# Editing a helical minibinder against thermonuclease

The starting design is a 63-residue minibinder that lays two helices against its target, a thermonuclease from Lactobacillales. All structures and effects described here are computed predictions, plausible but not verified by measurement.

Target sequence: MKLKQLWFIMLAFFCVGCQVQTSTPIQNQEQVTLKRVVDGDTVIFNIDGKETKVRVLLVDTPESVKPDTPIYPFGKEASERTKELLKKAKIISLEYEETGKKEDKYDRALAYVFVDGKLLEEILVEEGLARVAFYKGQEKYLSLLKTKQEAAKKKKIGIWSIEGYVTERGYVLDTK

Starting design: NDYDEYKRAYNAAQAATQALYAAGRDDDDSDEDARKSTRRQAYRNFRQSYRQYLQAYKKYFRQ

On the binder's first helix, Tyr10 and Gln14 rest on target Ile71, while Thr17 and Leu20 cover the patch formed by target Pro73 and Phe74. Binder Tyr21 lies against target Phe74, Glu77 and Leu129 and hydrogen-bonds to Glu127.

On the second helix, binder Tyr43 and Phe46 meet target Ile162. Binder Tyr50, Tyr53, Leu54 and Tyr57 follow the target loop from Asp68 to Pro73, with the tyrosines hydrogen-bonding to its backbone. Each trial edits the best design so far, called the parent, and is judged against it.

## 1. F46I and Y50N

The predicted effect of F46I with Y50N is that binding gets much weaker. In the parent, binder Phe46 sits between target Pro73 and Ile162, while binder Tyr50 touches target Ile71, Pro73 and Leu173 and hydrogen-bonds to the Ile71 backbone. The variant has no reliable placement, so its contacts are unknown, but the smaller side chains probably cannot fill the space these rings occupy.

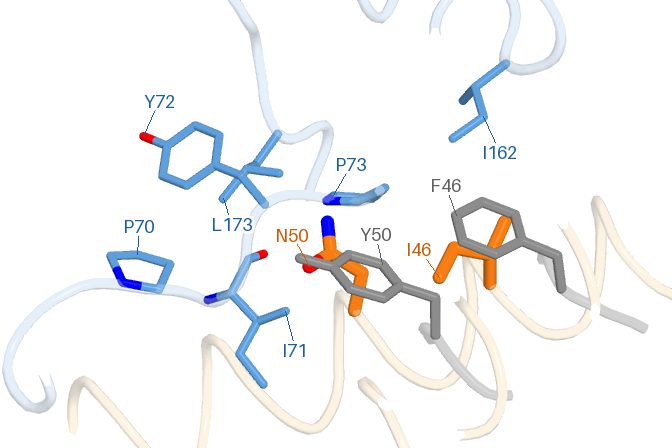
F46I and Y50N, with old side chains in gray, new ones in orange, and target residues including Ile71, Pro73 and Ile162 in blue. Throughout, dashed lines are the polar contacts of just the one model drawn; the text goes by what most predictions agree on, which may be fewer bonds.

## 2. Y21F and R47Y

For the binder carrying Y21F and R47Y, predicted association with the target is strongly disfavored relative to the parent. Phenylalanine lacks the hydroxyl with which binder Tyr21 can bond to target Glu127, and binder Arg47, on the second helix, has no stable contact to lose. The missing hydrogen bond may matter, but the variant's position is uncertain and either edit could be responsible.

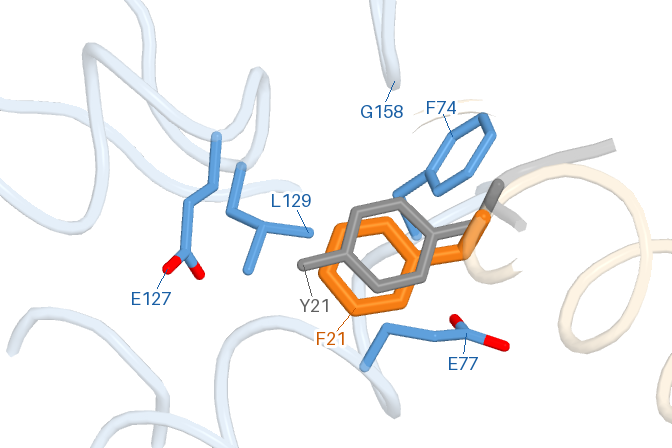
Y21F beside target Phe74, Glu77, Glu127 and Leu129.

## 3. G24I and F46L

The binder receives G24I and F46L, and the computed outcome is a steep decline in binding. Binder Gly24, on the first helix, only grazes target Ile157, where a branched side chain might crowd the interface. Leucine keeps position 46 hydrophobic but removes the flat ring facing target Pro73 and Ile162. No dependable arrangement emerges to separate these possibilities.

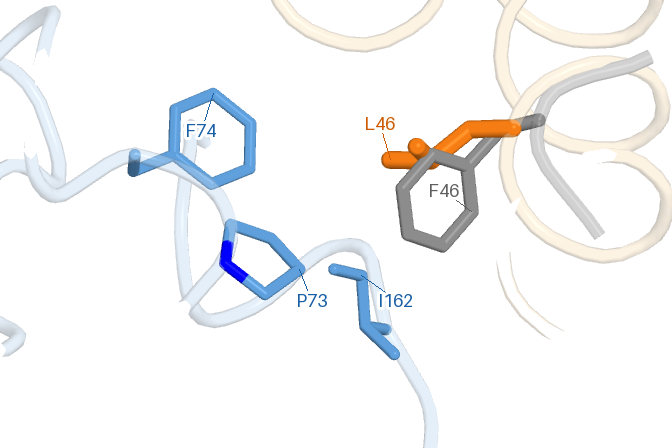
F46L near target Pro73, Phe74 and Ile162.

## 4. Q14E and T17I

Once Q14E and T17I are introduced, the design is predicted to become a tighter binder. Binder position 14 trades its contact with target Ile71 for a salt bridge to target Lys76. Binder Ile17 covers target Pro73 and Phe74 as threonine does, but its wholly nonpolar side chain plausibly suits those rings better.

Elsewhere, binder Arg39 gains a hydrogen bond to the backbone of target Lys155, and binder Tyr50 loses touch with target Leu173. Neither edit can be credited alone, and both pass into the new parent.

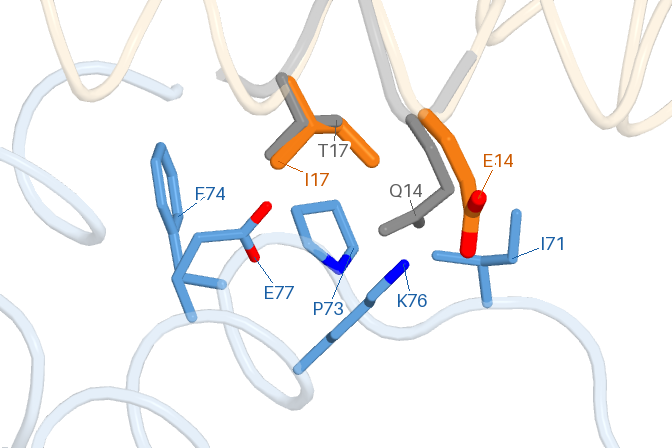
Q14E and T17I with target Ile71, Pro73, Phe74 and Lys76.

## 5. L20A and R25W

The expected effect of L20A with R25W is far weaker binding. In the parent, binder Leu20 nestles against target Phe74, Ser161 and Ile162. Further along the first helix, Arg25 forms a salt bridge with target Glu127, though it also lies near the positive charge of target Arg81.

Neither replacement keeps a stable contact, and the binder sits differently on the target. Shortening the leucine may remove a hydrophobic support, although the lost charge pair could also contribute.

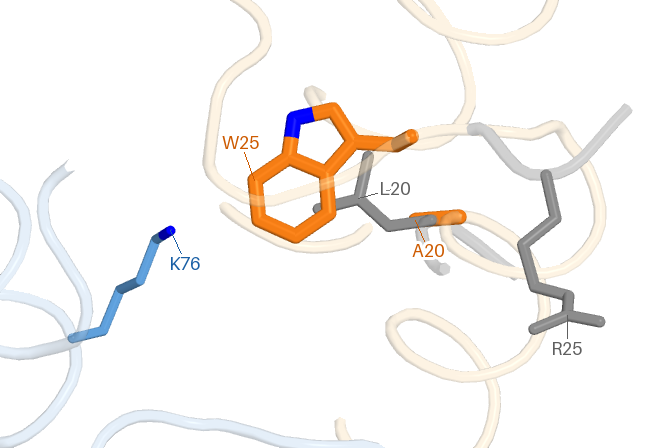
L20A and R25W, with the old binder laid onto the new pose and target Lys76 drawn.

## 6. R39G and Y53V

With R39G and Y53V, the modelled association is less favorable than the parent's. Binder Gly39 loses the hydrogen bond to the backbone of target Lys155, and glycine also tends to destabilize helices. Binder Val53 still touches target Ile71, but gives up tyrosine's bond to that residue's backbone and its contact with target Pro70. New contacts from binder Ile17 to target Ile71 and from binder Phe61 to target Asp68 apparently do not compensate.

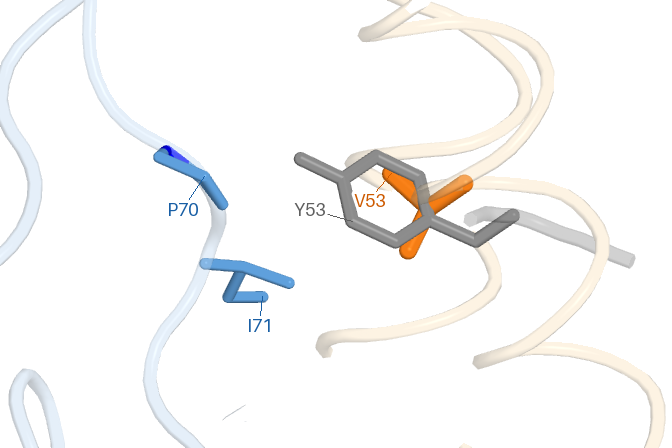
Y53V next to target Pro70 and Ile71.

## 7. F46W and Y57I

The edits are F46W and Y57I, and the predicted result is a large drop in binding. Tryptophan may be too bulky for the site of binder Phe46, between target Pro73 and Ile162. Isoleucine removes both the ring that binder Tyr57 lays on target Thr69 and Pro70 and the hydroxyl that can bond to the Asp68 backbone. The variant cannot be placed with confidence, so these explanations remain tentative.

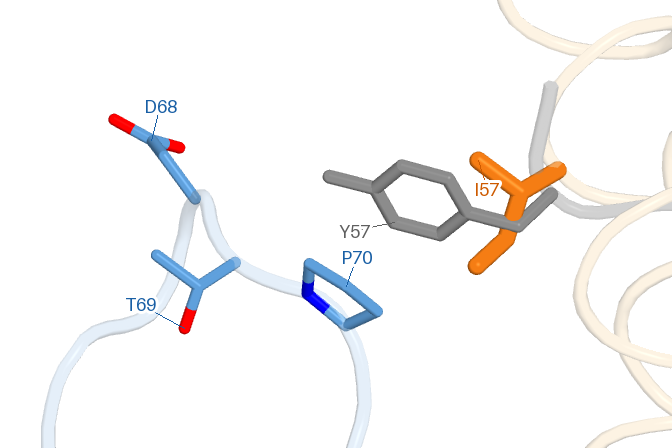
Y57I by target Asp68, Thr69 and Pro70, with the variant laid onto the parent's pose.

## 8. R25V and Y50K

With R25V and Y50K in place, the design is expected to be a much weaker binder. Valine cannot reproduce the salt bridge from binder Arg25 to target Glu127. At binder position 50, lysine substitutes a flexible, charged chain for a ring, probably a poor match for nonpolar target Ile71 and Pro73. How this variant would sit is unresolved.

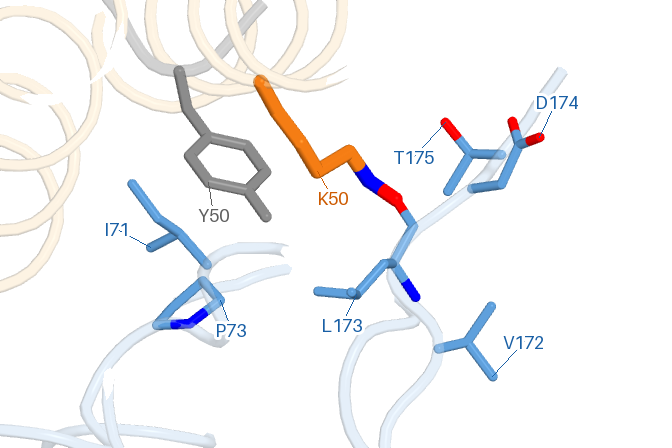
Y50K among target Ile71, Pro73, Leu173 and Thr175.

## 9. R39Y and F46L

R39Y and F46L together are predicted to weaken binding greatly. Binder Tyr39 hydrogen-bonds to the target backbone at Lys156 instead of Lys155, and binder Leu46 keeps target Ile162 but loses Pro73.

Despite some new contacts elsewhere, binder Leu20 and Tyr43 both come off target Ile162, and binder Leu54 leaves target Pro70. This suggests that the Phe46 ring helps organize the surrounding packing, although F46L again has a partner edit.

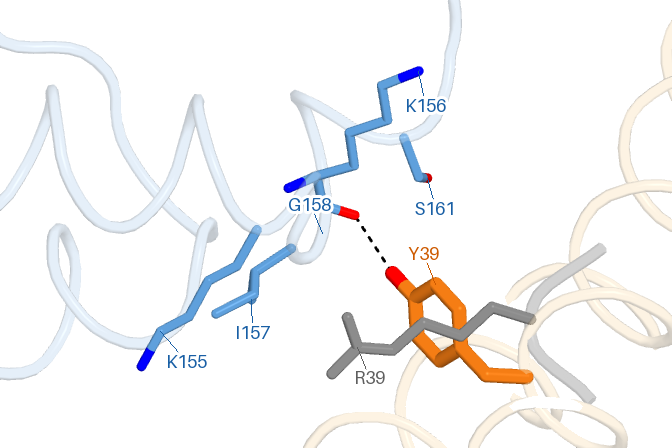
R39Y alongside target Lys155, Lys156 and Ser161.

## 10. F46A and Y50G

For the binder bearing F46A and Y50G, computed association falls far short of the parent's. The edits strip away the rings that meet target Ile71, Pro73 and Ile162, along with the tyrosine's hydrogen-bonding group. No trustworthy bound arrangement appears, consistent with a gap at the center of the interface.

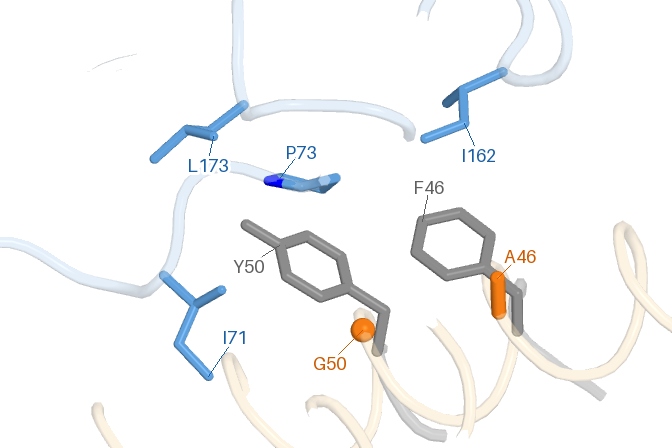
F46A and Y50G near target Ile71, Pro73 and Ile162, with the variant laid onto the parent's pose.

## 11. Q18L and Y57F

The binder takes on Q18L and Y57F, and the predicted outcome for binding is an improvement. On the first helix, binder Leu18 only brushes target Glu77, as glutamine does. Binder Phe57 stays on target Thr69 and Pro70 while giving up the hydrogen bond to the Asp68 backbone, so that bond seems dispensable.

The contacts do not explain the gain, though leucine's preference for helices may help. Both edits are carried into the new parent.

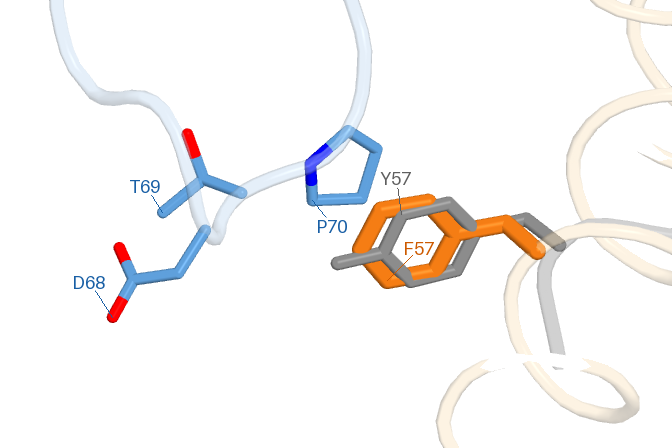
Y57F against target Asp68, Thr69 and Pro70.

## 12. I17Y and Y50W

Once I17Y and Y50W are made, the design is predicted to become a far weaker binder. Binder Tyr17 keeps target Pro73 and Phe74 and adds hydrogen bonds to Glu77 and the Phe74 backbone. Binder Trp50 extends to target Tyr72, Leu173 and Thr175 but loses the bond to the Ile71 backbone.

Meanwhile, binder Leu20 leaves target Phe74, binder Tyr21 shifts from target Glu77 and Leu129 toward Ile157 and Gly158, and binder Glu14 ends up near the like-charged target Glu77. The larger rings seem to gain their contacts at their neighbors' expense.

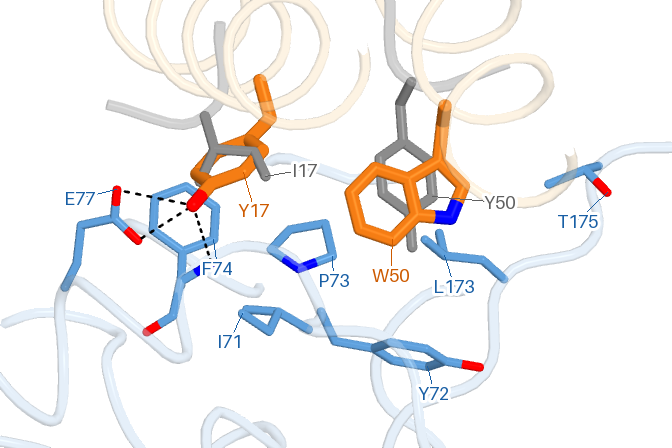
I17Y and Y50W with target Ile71, Pro73, Phe74, Glu77 and Leu173.

## 13. E14A and L54V

The predicted effect of E14A with L54V is weaker binding. Binder Ala14 loses the salt bridge to target Lys76 and makes no lasting contact in its place. Binder Val54 retains target Pro70 and adds Thr175. The lost charge pair is a plausible cause, but valine also suits a helix less well than leucine.

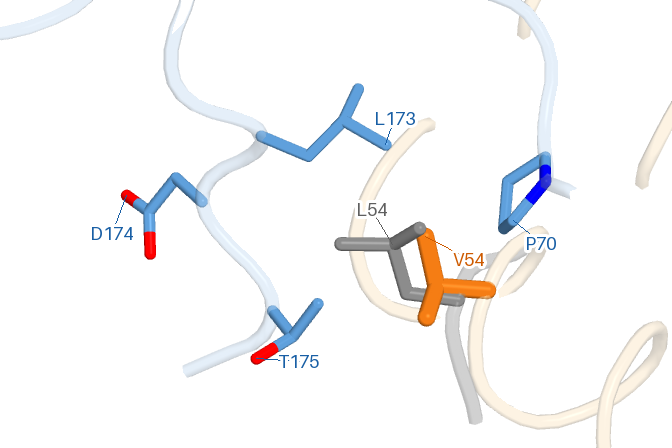
L54V near target Pro70 and Thr175.

## 14. E14L and F57M

For the binder carrying E14L and F57M, predicted association is about on par with the parent. The salt bridge to target Lys76 disappears again, but binder Leu14 rests on target Ile71, which may offset the loss in a way alanine cannot. Binder Met57 keeps target Pro70 but not Thr69, and binder Tyr53 and Leu54 slip off that proline. With no clear gain, the parent stays.

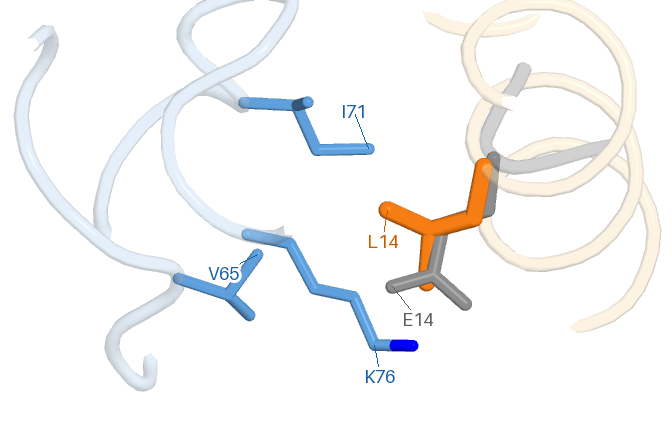
E14L with target Val65, Ile71 and Lys76.

## 15. Y43K and K58M

The binder is given Y43K and K58M, and modelled binding declines sharply. In the parent, binder Tyr43 lies against target Ser161 and Ile162, whereas binder Lys58, on the same helix, has no persistent partner. Losing the ring beside the hydrophobic isoleucine is the more apparent risk, but the edits come together and the variant has no well-defined placement.

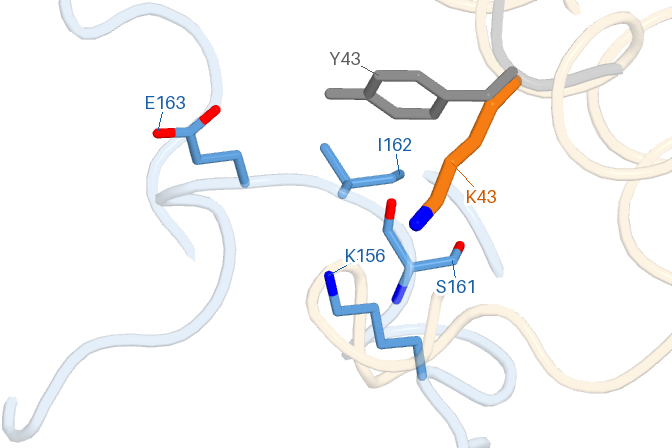
Y43K by target Ser161, Ile162 and Glu163, with the variant laid onto the parent's pose.

## 16. Y21W and R25L

After Y21W and R25L are introduced, the design is expected to bind more tightly. Binder Trp21 keeps target Phe74, Glu77 and Leu129, and now also leans on Glu127, with the hydrogen bond going to that residue's backbone. Binder Arg25 has no stable contact in this parent, whereas Leu25 settles against target Glu127.

Together, the broader ring and the leucine probably cover this patch more fully while preserving a hydrogen-bond donor. Both edits are kept.

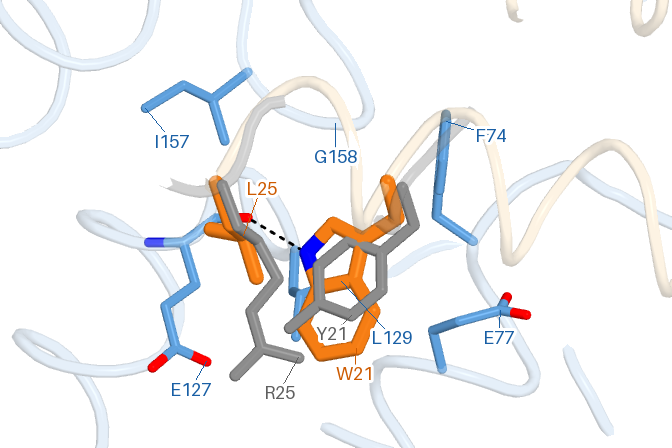
Y21W and R25L around target Phe74, Glu77, Glu127 and Leu129.

## The final design and what the target favors

The best design carries Q14E, T17I, Q18L, Y21W, R25L and Y57F. It is predicted to bind far better than the starting design, and its interface is modelled with confidence.

Final design: NDYDEYKRAYNAAEAAILALWAAGLDDDDSDEDARKSTRRQAYRNFRQSYRQYLQAFKKYFRQ

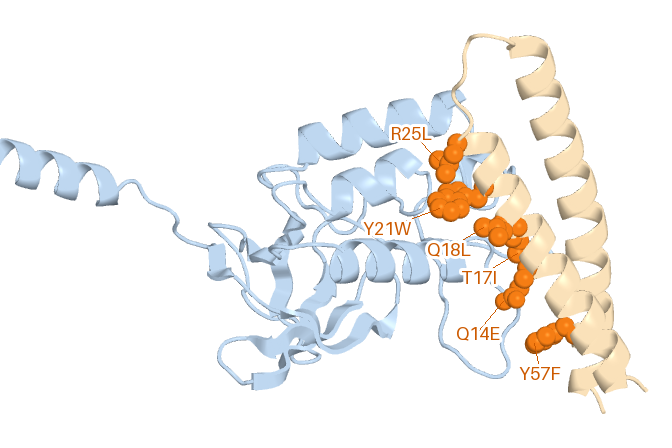
The final complex, with the target in pale blue, the binder in pale orange and side chains that differ from the start as orange spheres.

The predictions favor a hydrophobic, largely aromatic face over target Pro70, Ile71, Pro73, Phe74 and Ile162. On the binder's second helix, that means Tyr43 and Phe46 against target Ile162, with Tyr50 and Tyr53 supplying both rings and hydrogen bonds to the backbone of target Ile71. At binder position 57, phenylalanine serves without a hydroxyl.

On the first helix, they favor medium-sized nonpolar residues at binder positions 17 and 20, and a broad ring that can donate a hydrogen bond at 21, paired with leucine at 25. Binder position 14 appears to need a partner, either target Lys76 for glutamate or target Ile71 for leucine.

Because every trial pairs its edits, these preferences for single positions are inferences. Within that limit, the predictions argue against replacing the binder's rings at 43, 46, 50 and 53 with smaller or charged side chains, shortening Leu20, or fitting bulkier rings into positions 17, 46 and 50.